Client: Which surface of the target does this antibody Fv cover? The target is a bacterial putative thioesterase family protein: MNQNTAMETRMMQIVFPNQVNHVGTLFGGHALEWMDMAASIAATRFTRSTVVTVASDKIEFKVPVKVGELIDLVAVVERHGKTSLTVDVKMFSEILITGERKLCTEGKFTMVAVDSDMNPIPIIGLQRP
The starting Fv is: VH: EVQLVQSGAEVKKPGSSVKVSCKASGGIFKKNAISWVRQAPGQGLEWMGGIYPIYDIANYAQKFQGRVTITADESTSTAYMELSSLRSEDTAVYYCARGRFVSLSLLSWGQGTLVTVSS VL: NFMLTQPHSVSESPGKTVTISCTRSSGSIGSKPVYWYQQRPGSAPTTVIYRYDKRPSGVPDRFSGSIDSSSNSASLTISGLKTEDEADYYCQSPGGIGSHLVFGGGTKLTVL

A model of the two together, with the target as the first chain:
């Protein structure tokens, strides 16, 4: 396994009928939830610690996503501090039958490594970049 | 023990702005989360927003988005809340409150700052 | 995203026990910590319970907190009521990303 690909986290999801609004497009709340999950996974894998999300960009949904499309979330740790990380998350959709793929949204999530009392802790196990 | 001391009462006209300060003492300011909570006369507590000074990250309640700005100055251990475009319904006591990081609730409260908005 | 509902008022005699409820409208009461604040007339609130059932230093052990998953609620219980316990009581829980907080509507406790 390439060490650089270990910093990239991918999460795939099919859009189901109960996840869309009355016009058949994915609710933004579900999309944000999935992006936060992808960011959390990437940050946890990077830190091998419990992480929490303390902020996110305002996330604009550029392209609607419909029932049956594949959501492909790509999360990458962009940078880190002593106790915090910035994770860049891109959400793509793909029409499975045609293979047409488009970037639907992206955003940055600020994550913090924490102990069991939810206090920030130093990120351990990181190699200096 | 962390203590929070707020700036004094203010009387403001509609359409103006107010900036309330909250000075923390007795603890490490960077490890705090500072929330701003207001209480209109006879009403309950209403969260306006908060800040993590260590990361300089502020979050706001949707009701106040665009009208409130929360900042922190580590060198003076002081948080600020500025509310613009004041209306009579903004008359309230404004509290700052401190908790420890992230999953917080409020462990220490300031004494409150009365802001009266009248013509 | 959710509401916390408290009774508007409760009353009880000195020496007795009172319980103030805090019911969560959606999502599990146990998914996020619950906190309780006491506010005496004319004063700033003070914290009496944090993280469901823990007391800050200086808070008497007659104050206790609990949760009940079946009713989706938290409770503040005050035993051995004293006249100085007469105050407004608020529950609170984190509401989302970051420092977002949701407060209950408050309960006025009268000690007769």
């Amino acid at each position: 396994m390439n060490q650089n690909t270990a910093m990239e986290t991918r999460m795939m999801q099919i859009v189901f009928p109960n996840q869309v609004n009355h016009v058949g497009t994915l609710f933004g709340g579900h999309a944000l939830e999935w992006m936060d999950m992808a960011a959390s996974i990437a940050a946890t894998r990077f830190t091998r610690s419990t992480v929490v999300t303390v902020a996110s960009d305002k996330i604009e949904f550029k392209v609607p996503v419909k029932v049956g499309e594949l959501i492909d979330l790509v999360a990458v740790v962009e940078r880190h501090g002593k106790t915090s990380l910035t994770v860049d998350v891109k959400m793509f959709s793909e029409i499975l039958i045609t293979g047409e793929r488009k970037l639907c949204t992206e955003g940055k999530f600020t994550m913090v490594a924490v102990d069991s009392d939810m206090n920030p802790i130093p990120i351990i196990g990181l190699q200096r970049p | 023990e962390v203590q929070l001391v707020q700036s004094g009462a203010e009387v403001k006209k509609p359409g103006s702005s107010v900036k309330v300060s909250c000075k923390a003492s007795g603890g490490i300011f960077k490890k705090n989360a500072i929330s701003w909570v207001r209480q209109a006369p006879g009403q309950g507590l209403e969260w306006m927003g908060g800040i993590y000074p260590i990361y300089d990250i502020a979050n706001y309640a949707q009701k106040f988005q665009g009208r409130v700005t929360i900042t922190a100055d580590e060198s003076t251990s002081t948080a600020y809340m500025e509310l613009s475009s004041l209306r009579s319904e903004d008359t309230a006591v404004y509290y700052c409150a401190r908790g420890r990081f992230v999953s917080l609730s409020l462990l220490s409260w300031g004494q409150g700052t009365l802001v009266t908005v009248s013509s | 995203n959710f509401m916390l509902t408290q009774p508007h008022s409760v009353s009880e005699s000195p020496g007795k026990t009172v319980t103030i409820s805090c019911t969560r409208s959606s999502g599990s009461i146990g998914s996020k910590p619950v906190y309780w604040y006491q506010q005496r007339p004319g004063s700033a609130p003070t914290t009496v319970i944090y993280r469901y059932d823990k007391r800050p230093s200086g808070v008497p052990d007659r104050f206790s907190g609990s949760i009940d998953s079946s009713s989706n609620s938290a409770s503040l219980t005050i035993s051995g009521l004293k006249t100085e316990d007469e105050a407004d009581y608020y529950c609170q829980s984190p509401g989302g990303i970051g420092s977002h907080l949701v407060f209950g509507g408050g309960t006025k406790l009268t000690v007769l």

Consultant: It covers a patch of strands and the structure bordering them. All structures and outcomes here come from computation, and none is measured. Residues are numbered sequentially along each chain, not by an antibody scheme. Each design is compared with the parent, the best design so far.

Client: What does heavy-chain Y55E do?

Consultant: It is predicted to be deleterious and is dropped. Tyr55 hydrogen-bonds to target Thr83 and rests against Ser84 and Val112. The glutamate design cannot be placed reliably, so a cost from losing the ring is only an inference.

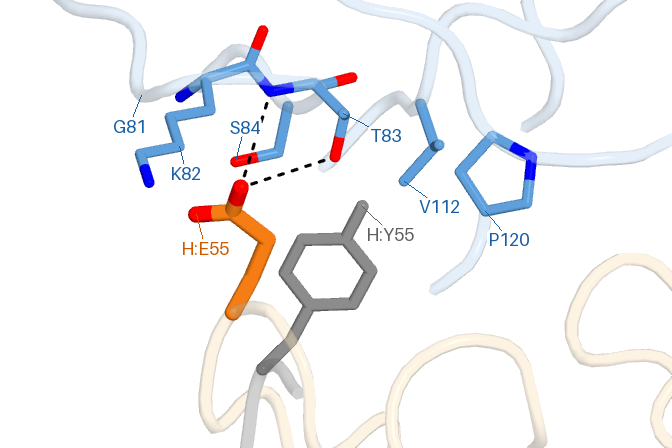
Heavy-chain Y55E near target Thr83, Ser84 and Val112, with the old side chain gray, the new one orange and target residues blue. Throughout, dashed lines are the polar contacts of just the one model drawn; the text follows the consensus of the predictions, so the two can differ.

Client: And light-chain G98F?

Consultant: Predicted affinity is essentially unchanged, so the parent stays. Gly98, in CDR-L3, grazes target Thr53 and Val54. Phenylalanine reaches Leu32, Ala55 and Ser56, but the added contact brings no evident advantage.

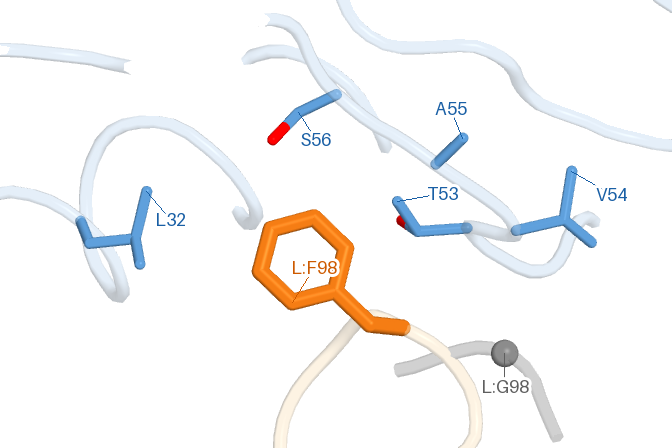
Light-chain G98F beside target Leu32, Ala55 and Ser56.

Client: What about light-chain G96Y?

Consultant: The calculation favors it, and it becomes the parent. Gly96 has no lasting contact, whereas tyrosine lies against Glu33 on a target helix. The ring probably fills unused space, outweighing the lost contact between heavy-chain Phe101 and target Val112.

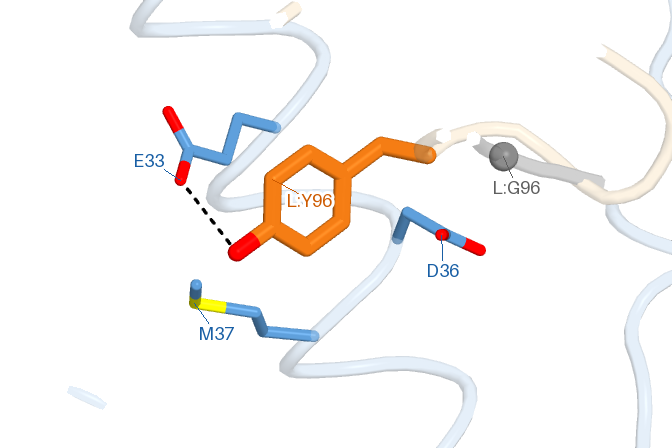
Light-chain G96Y near target Glu33, Asp36 and Met37, with the old binder laid onto the new pose.

Client: How do heavy-chain I57T and R100N fare together?

Consultant: Predicted affinity decreases sharply, and neither is kept. In the parent, Ile57 brushes target Val54 and Ala55, and Arg100 brushes Asp117 and Asn119. The new design has no dependable pose. Removing a positive charge near Asp117 may matter, but the edits cannot be separated.

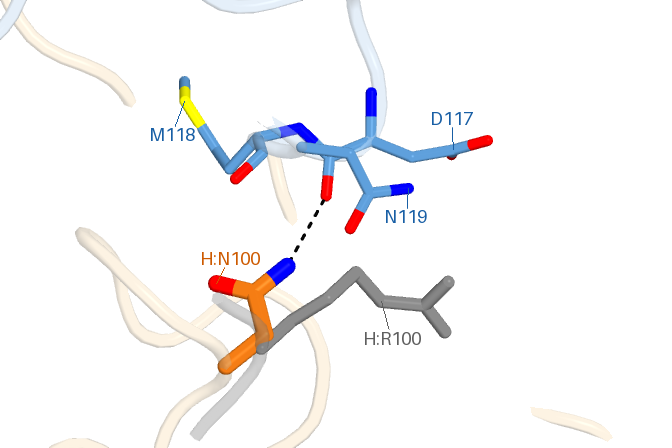
Heavy-chain R100N near target Asp117, Met118 and Asn119.

Client: And heavy-chain L106P with light-chain G98S?

Consultant: The pair is predicted to stabilize the complex and is carried forward. Neither leucine nor proline at 106 holds a target contact, and Ser98 skims target Thr53 as glycine does. The gains appear next door: light-chain Ile97 meets target Thr53, while light-chain Ser99 forms a backbone-to-backbone hydrogen bond with Thr53 and leans on Val54. Either edit might act by repositioning the loops.

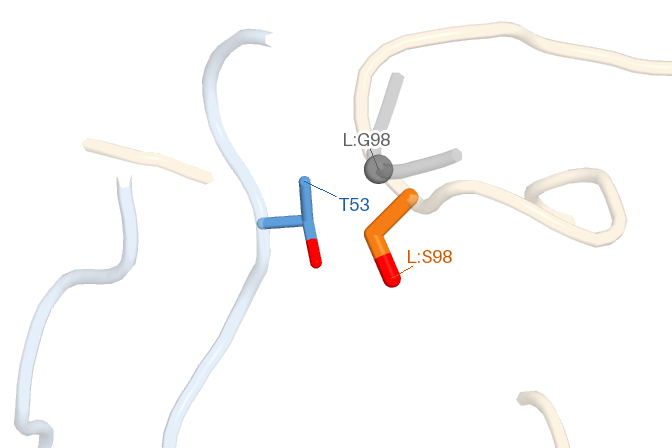
Light-chain G98S beside target Thr53.

Client: What happens with heavy-chain N59L and light-chain S98W?

Consultant: This design is disfavored by the calculation and set aside. Asn59 hydrogen-bonds to the backbone of target Val54, which the leucine side chain cannot do; it contacts Ala55 instead. Trp98 trades a light touch on target Thr53 for Leu32. Light-chain Ile97 gains target Ser56, but light-chain Ser99 loses its backbone bond. The new packing seems not to repay the lost polar contacts.

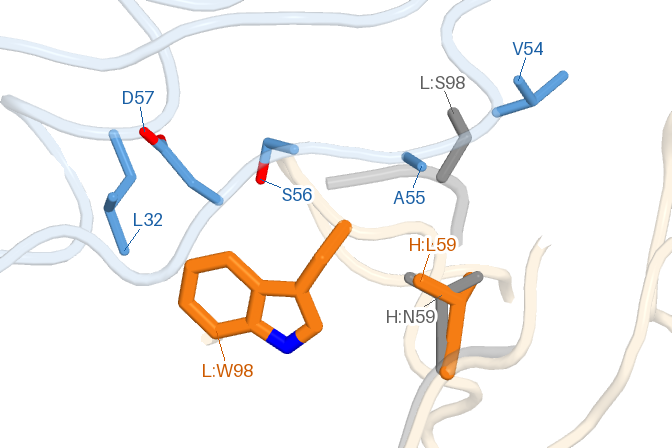
Light-chain S98W and heavy-chain N59L near target Leu32, Val54 and Ala55, with the old binder laid onto the new pose.

Client: And light-chain Y96E with S99T?

Consultant: They are predicted to destabilize the complex, so the parent stands. Tyr96 covers target Gly29 and Glu33, while glutamate puts a negative charge beside Glu33. Thr99 touches target Thr53 and Val54 without serine's backbone bond. Light-chain Ser98 gains a bond to the Thr53 backbone, and light-chain Ile97 leaves that residue. Repulsion is plausible, though not isolated.

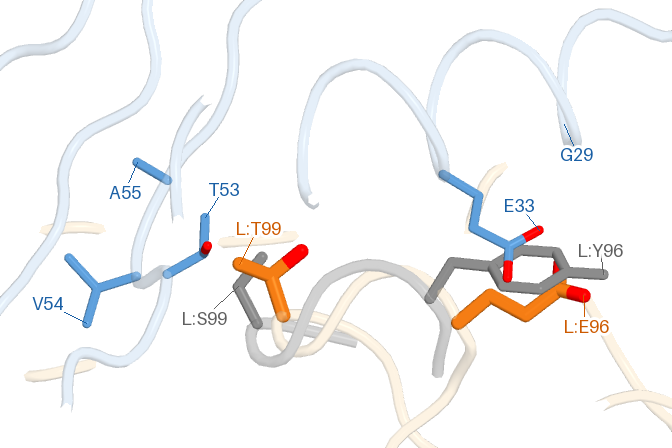
Light-chain Y96E and S99T near target Gly29, Glu33, Thr53 and Val54.

Client: What about heavy-chain Y55S?

Consultant: It is predicted to be strongly deleterious and is discarded. Tyrosine bonds to target Thr83 and covers Val112; with serine, no reliable pose emerges. A hydroxyl is apparently insufficient without the ring's reach and surface.

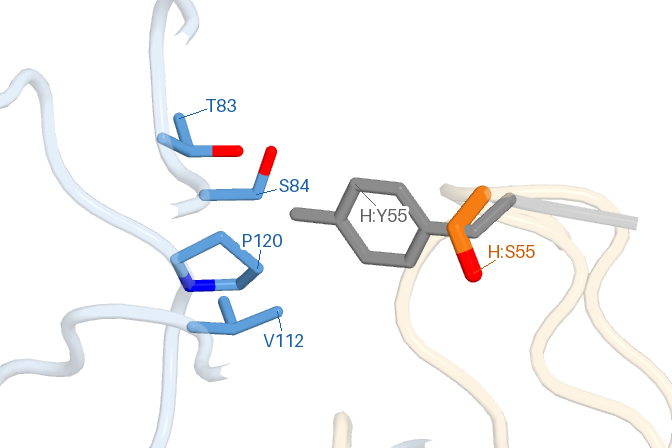
Heavy-chain Y55S near target Thr83, Ser84 and Val112.

Client: And heavy-chain Y55I plus V102M?

Consultant: Predicted affinity decreases, and both are dropped. Ile55 contacts target Val54 instead of Thr83 and Val112. Val102 sits against target Val52, Val54 and Val112, whereas methionine spans Val112, Val114 and Pro120 and makes a backbone bond with Met118. Heavy-chain Phe101 also gains Met118, but the hydrogen bonds from heavy-chain Arg100 to target Asn119 and light-chain Ser99 to target Thr53 disappear. A cost from losing tyrosine would fit the other edits at 55, although methionine's share is unknown.

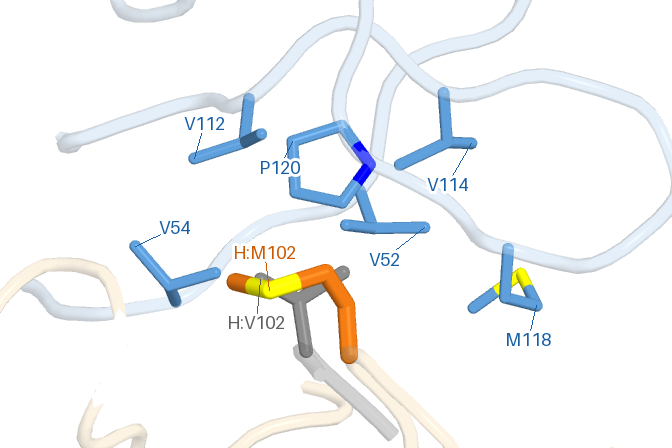
Heavy-chain V102M among target Val112, Val114, Met118 and Pro120.

Client: How does heavy-chain Y52F compare?

Consultant: It is predicted to be neutral and is not adopted. Either ring in this CDR-H2 position rests on target Val54, suggesting that the hydroxyl is dispensable. Light-chain Ser99 loses its backbone bond here too, so that loss alone need not be costly.

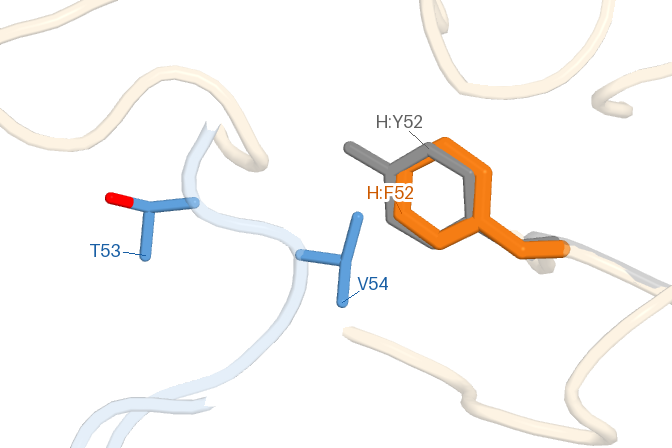
Heavy-chain Y52F beside target Thr53 and Val54.

Client: And heavy-chain S103R?

Consultant: The calculation shows no clear preference, so serine stays. Arginine turns a glancing contact with target Met118 into a fuller one. Heavy-chain Arg100 and light-chain Ser99 lose their hydrogen bonds to the target, perhaps offsetting that gain.

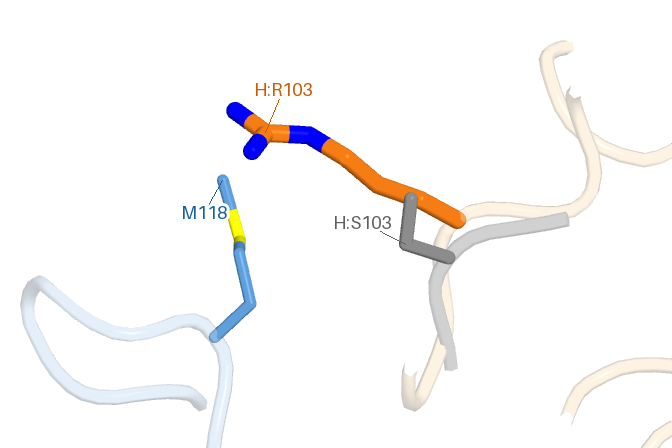
Heavy-chain S103R beside target Met118.

Client: What does heavy-chain N59I do?

Consultant: It is predicted to destabilize the complex and is left out. Isoleucine only grazes target Val54 and Ala55, giving up asparagine's bond to the Val54 backbone. Heavy-chain Tyr52 now bonds to that backbone and light-chain Tyr96 gains target Leu32 and Asp36, but light-chain Ser99 loses its hold on Thr53 and Val54. Together with the leucine design, this suggests that position 59 needs a polar partner for the strand.

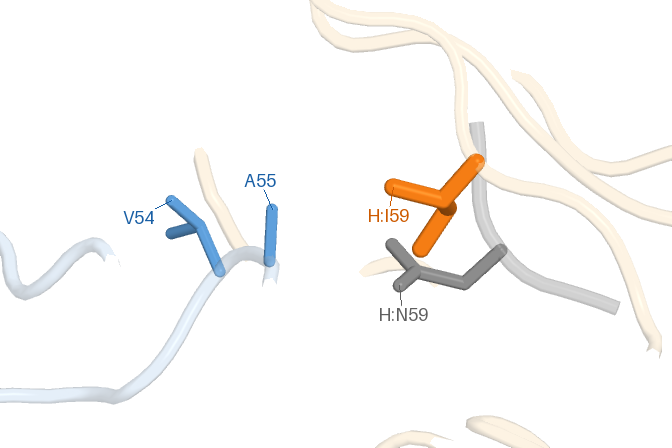
Heavy-chain N59I beside target Val54 and Ala55.

Client: And heavy-chain F101G with light-chain I97T?

Consultant: Predicted affinity increases, making this the parent. Phe101 lies on target Asn119 and Pro120, while glycine merely skims Asp117 through Asn119. Nearby, heavy-chain Arg100 exchanges its Asn119 hydrogen bond for a salt bridge with target Asp117. Heavy-chain Val102 leaves target Val54 and gains a backbone bond with Met118, and heavy-chain Tyr55 reaches Pro120. Thr97 keeps isoleucine's contacts with target Asp36 and Thr53 and adds Leu32. Glycine may let CDR-H3 settle against the target loop, but neither edit can take the credit alone.

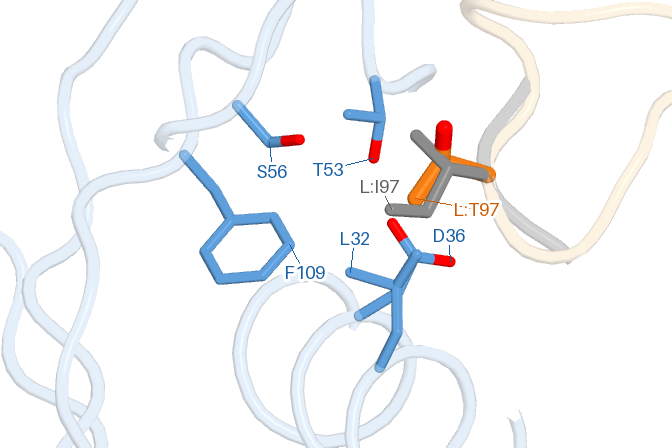
Light-chain I97T near target Leu32, Asp36 and Thr53.

Client: What about heavy-chain R100K?

Consultant: The edit is predicted to be neutral, and arginine remains. Both side chains lie against target Asp117 and form a salt bridge with it, so the positive charge seems more important than the group carrying it.

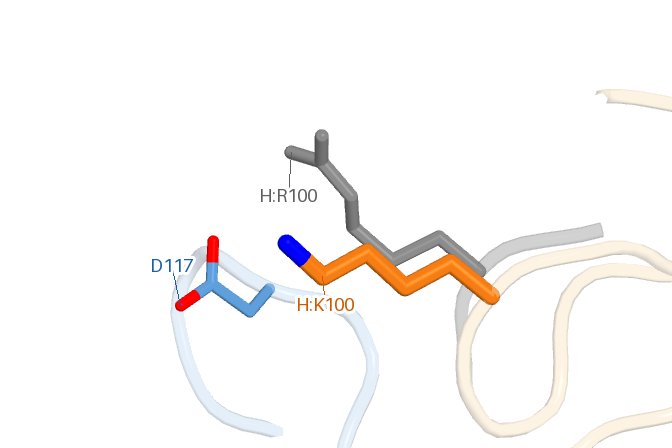
Heavy-chain R100K beside target Asp117.

Client: And heavy-chain I57V with light-chain Y96D?

Consultant: The calculation strongly disfavors this pair, so the parent is retained. Val57 brushes target Val54 and Ala55 just as isoleucine does. Asp96 keeps tyrosine's contacts with target Gly29 and Leu32, but confronts Glu33 with a like charge. That echoes the Glu96 design and points to repulsion, although both designs carry a second edit.

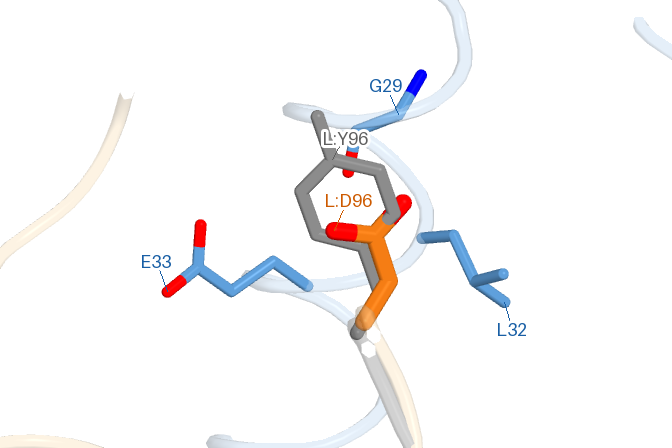
Light-chain Y96D near target Gly29, Leu32 and Glu33.

Client: Which design is best overall?

Consultant: The one carrying heavy-chain F101G and L106P with light-chain G96Y, I97T and G98S. Its predicted affinity is far above that of the start, and its interface is modelled with confidence. Its sequence is: VH: EVQLVQSGAEVKKPGSSVKVSCKASGGIFKKNAISWVRQAPGQGLEWMGGIYPIYDIANYAQKFQGRVTITADESTSTAYMELSSLRSEDTAVYYCARGRGVSLSPLSWGQGTLVTVSS VL: NFMLTQPHSVSESPGKTVTISCTRSSGSIGSKPVYWYQQRPGSAPTTVIYRYDKRPSGVPDRFSGSIDSSSNSASLTISGLKTEDEADYYCQSPGYTSSHLVFGGGTKLTVL

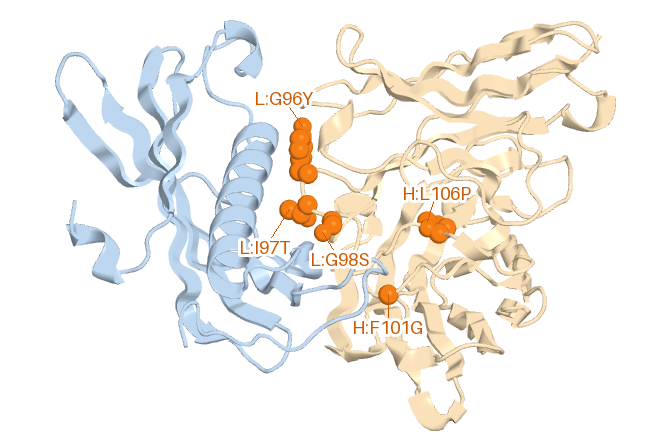
The whole final complex, with the target pale blue, the binder pale orange and side chains that differ from the start as orange spheres.

Client: So what does this target want from a binder?

Consultant: On the heavy chain, the predictions favor tyrosine at 55 to reach target Thr83, Val112 and Pro120, and asparagine at 59 to bond to the Val54 backbone. They accept tyrosine or phenylalanine at 52, and arginine or lysine at 100 opposite target Asp117. Gly101, favored alongside light-chain Thr97, accompanies a backbone bond from heavy-chain Val102 to target Met118.

On the light chain, they favor tyrosine at 96 against the target helix and small polar residues at 97 through 99 around target Thr53. In the final model, light-chain Arg24 and Lys32 also form salt bridges with target Glu33 and Asp36, though no edit tests them.

The predictions argue against replacing heavy-chain Tyr55, putting an aliphatic side chain at heavy-chain 59 and, probably, placing an acid at light-chain 96. Extra bulk at light-chain 98 or heavy-chain 103 adds contact without a predicted benefit.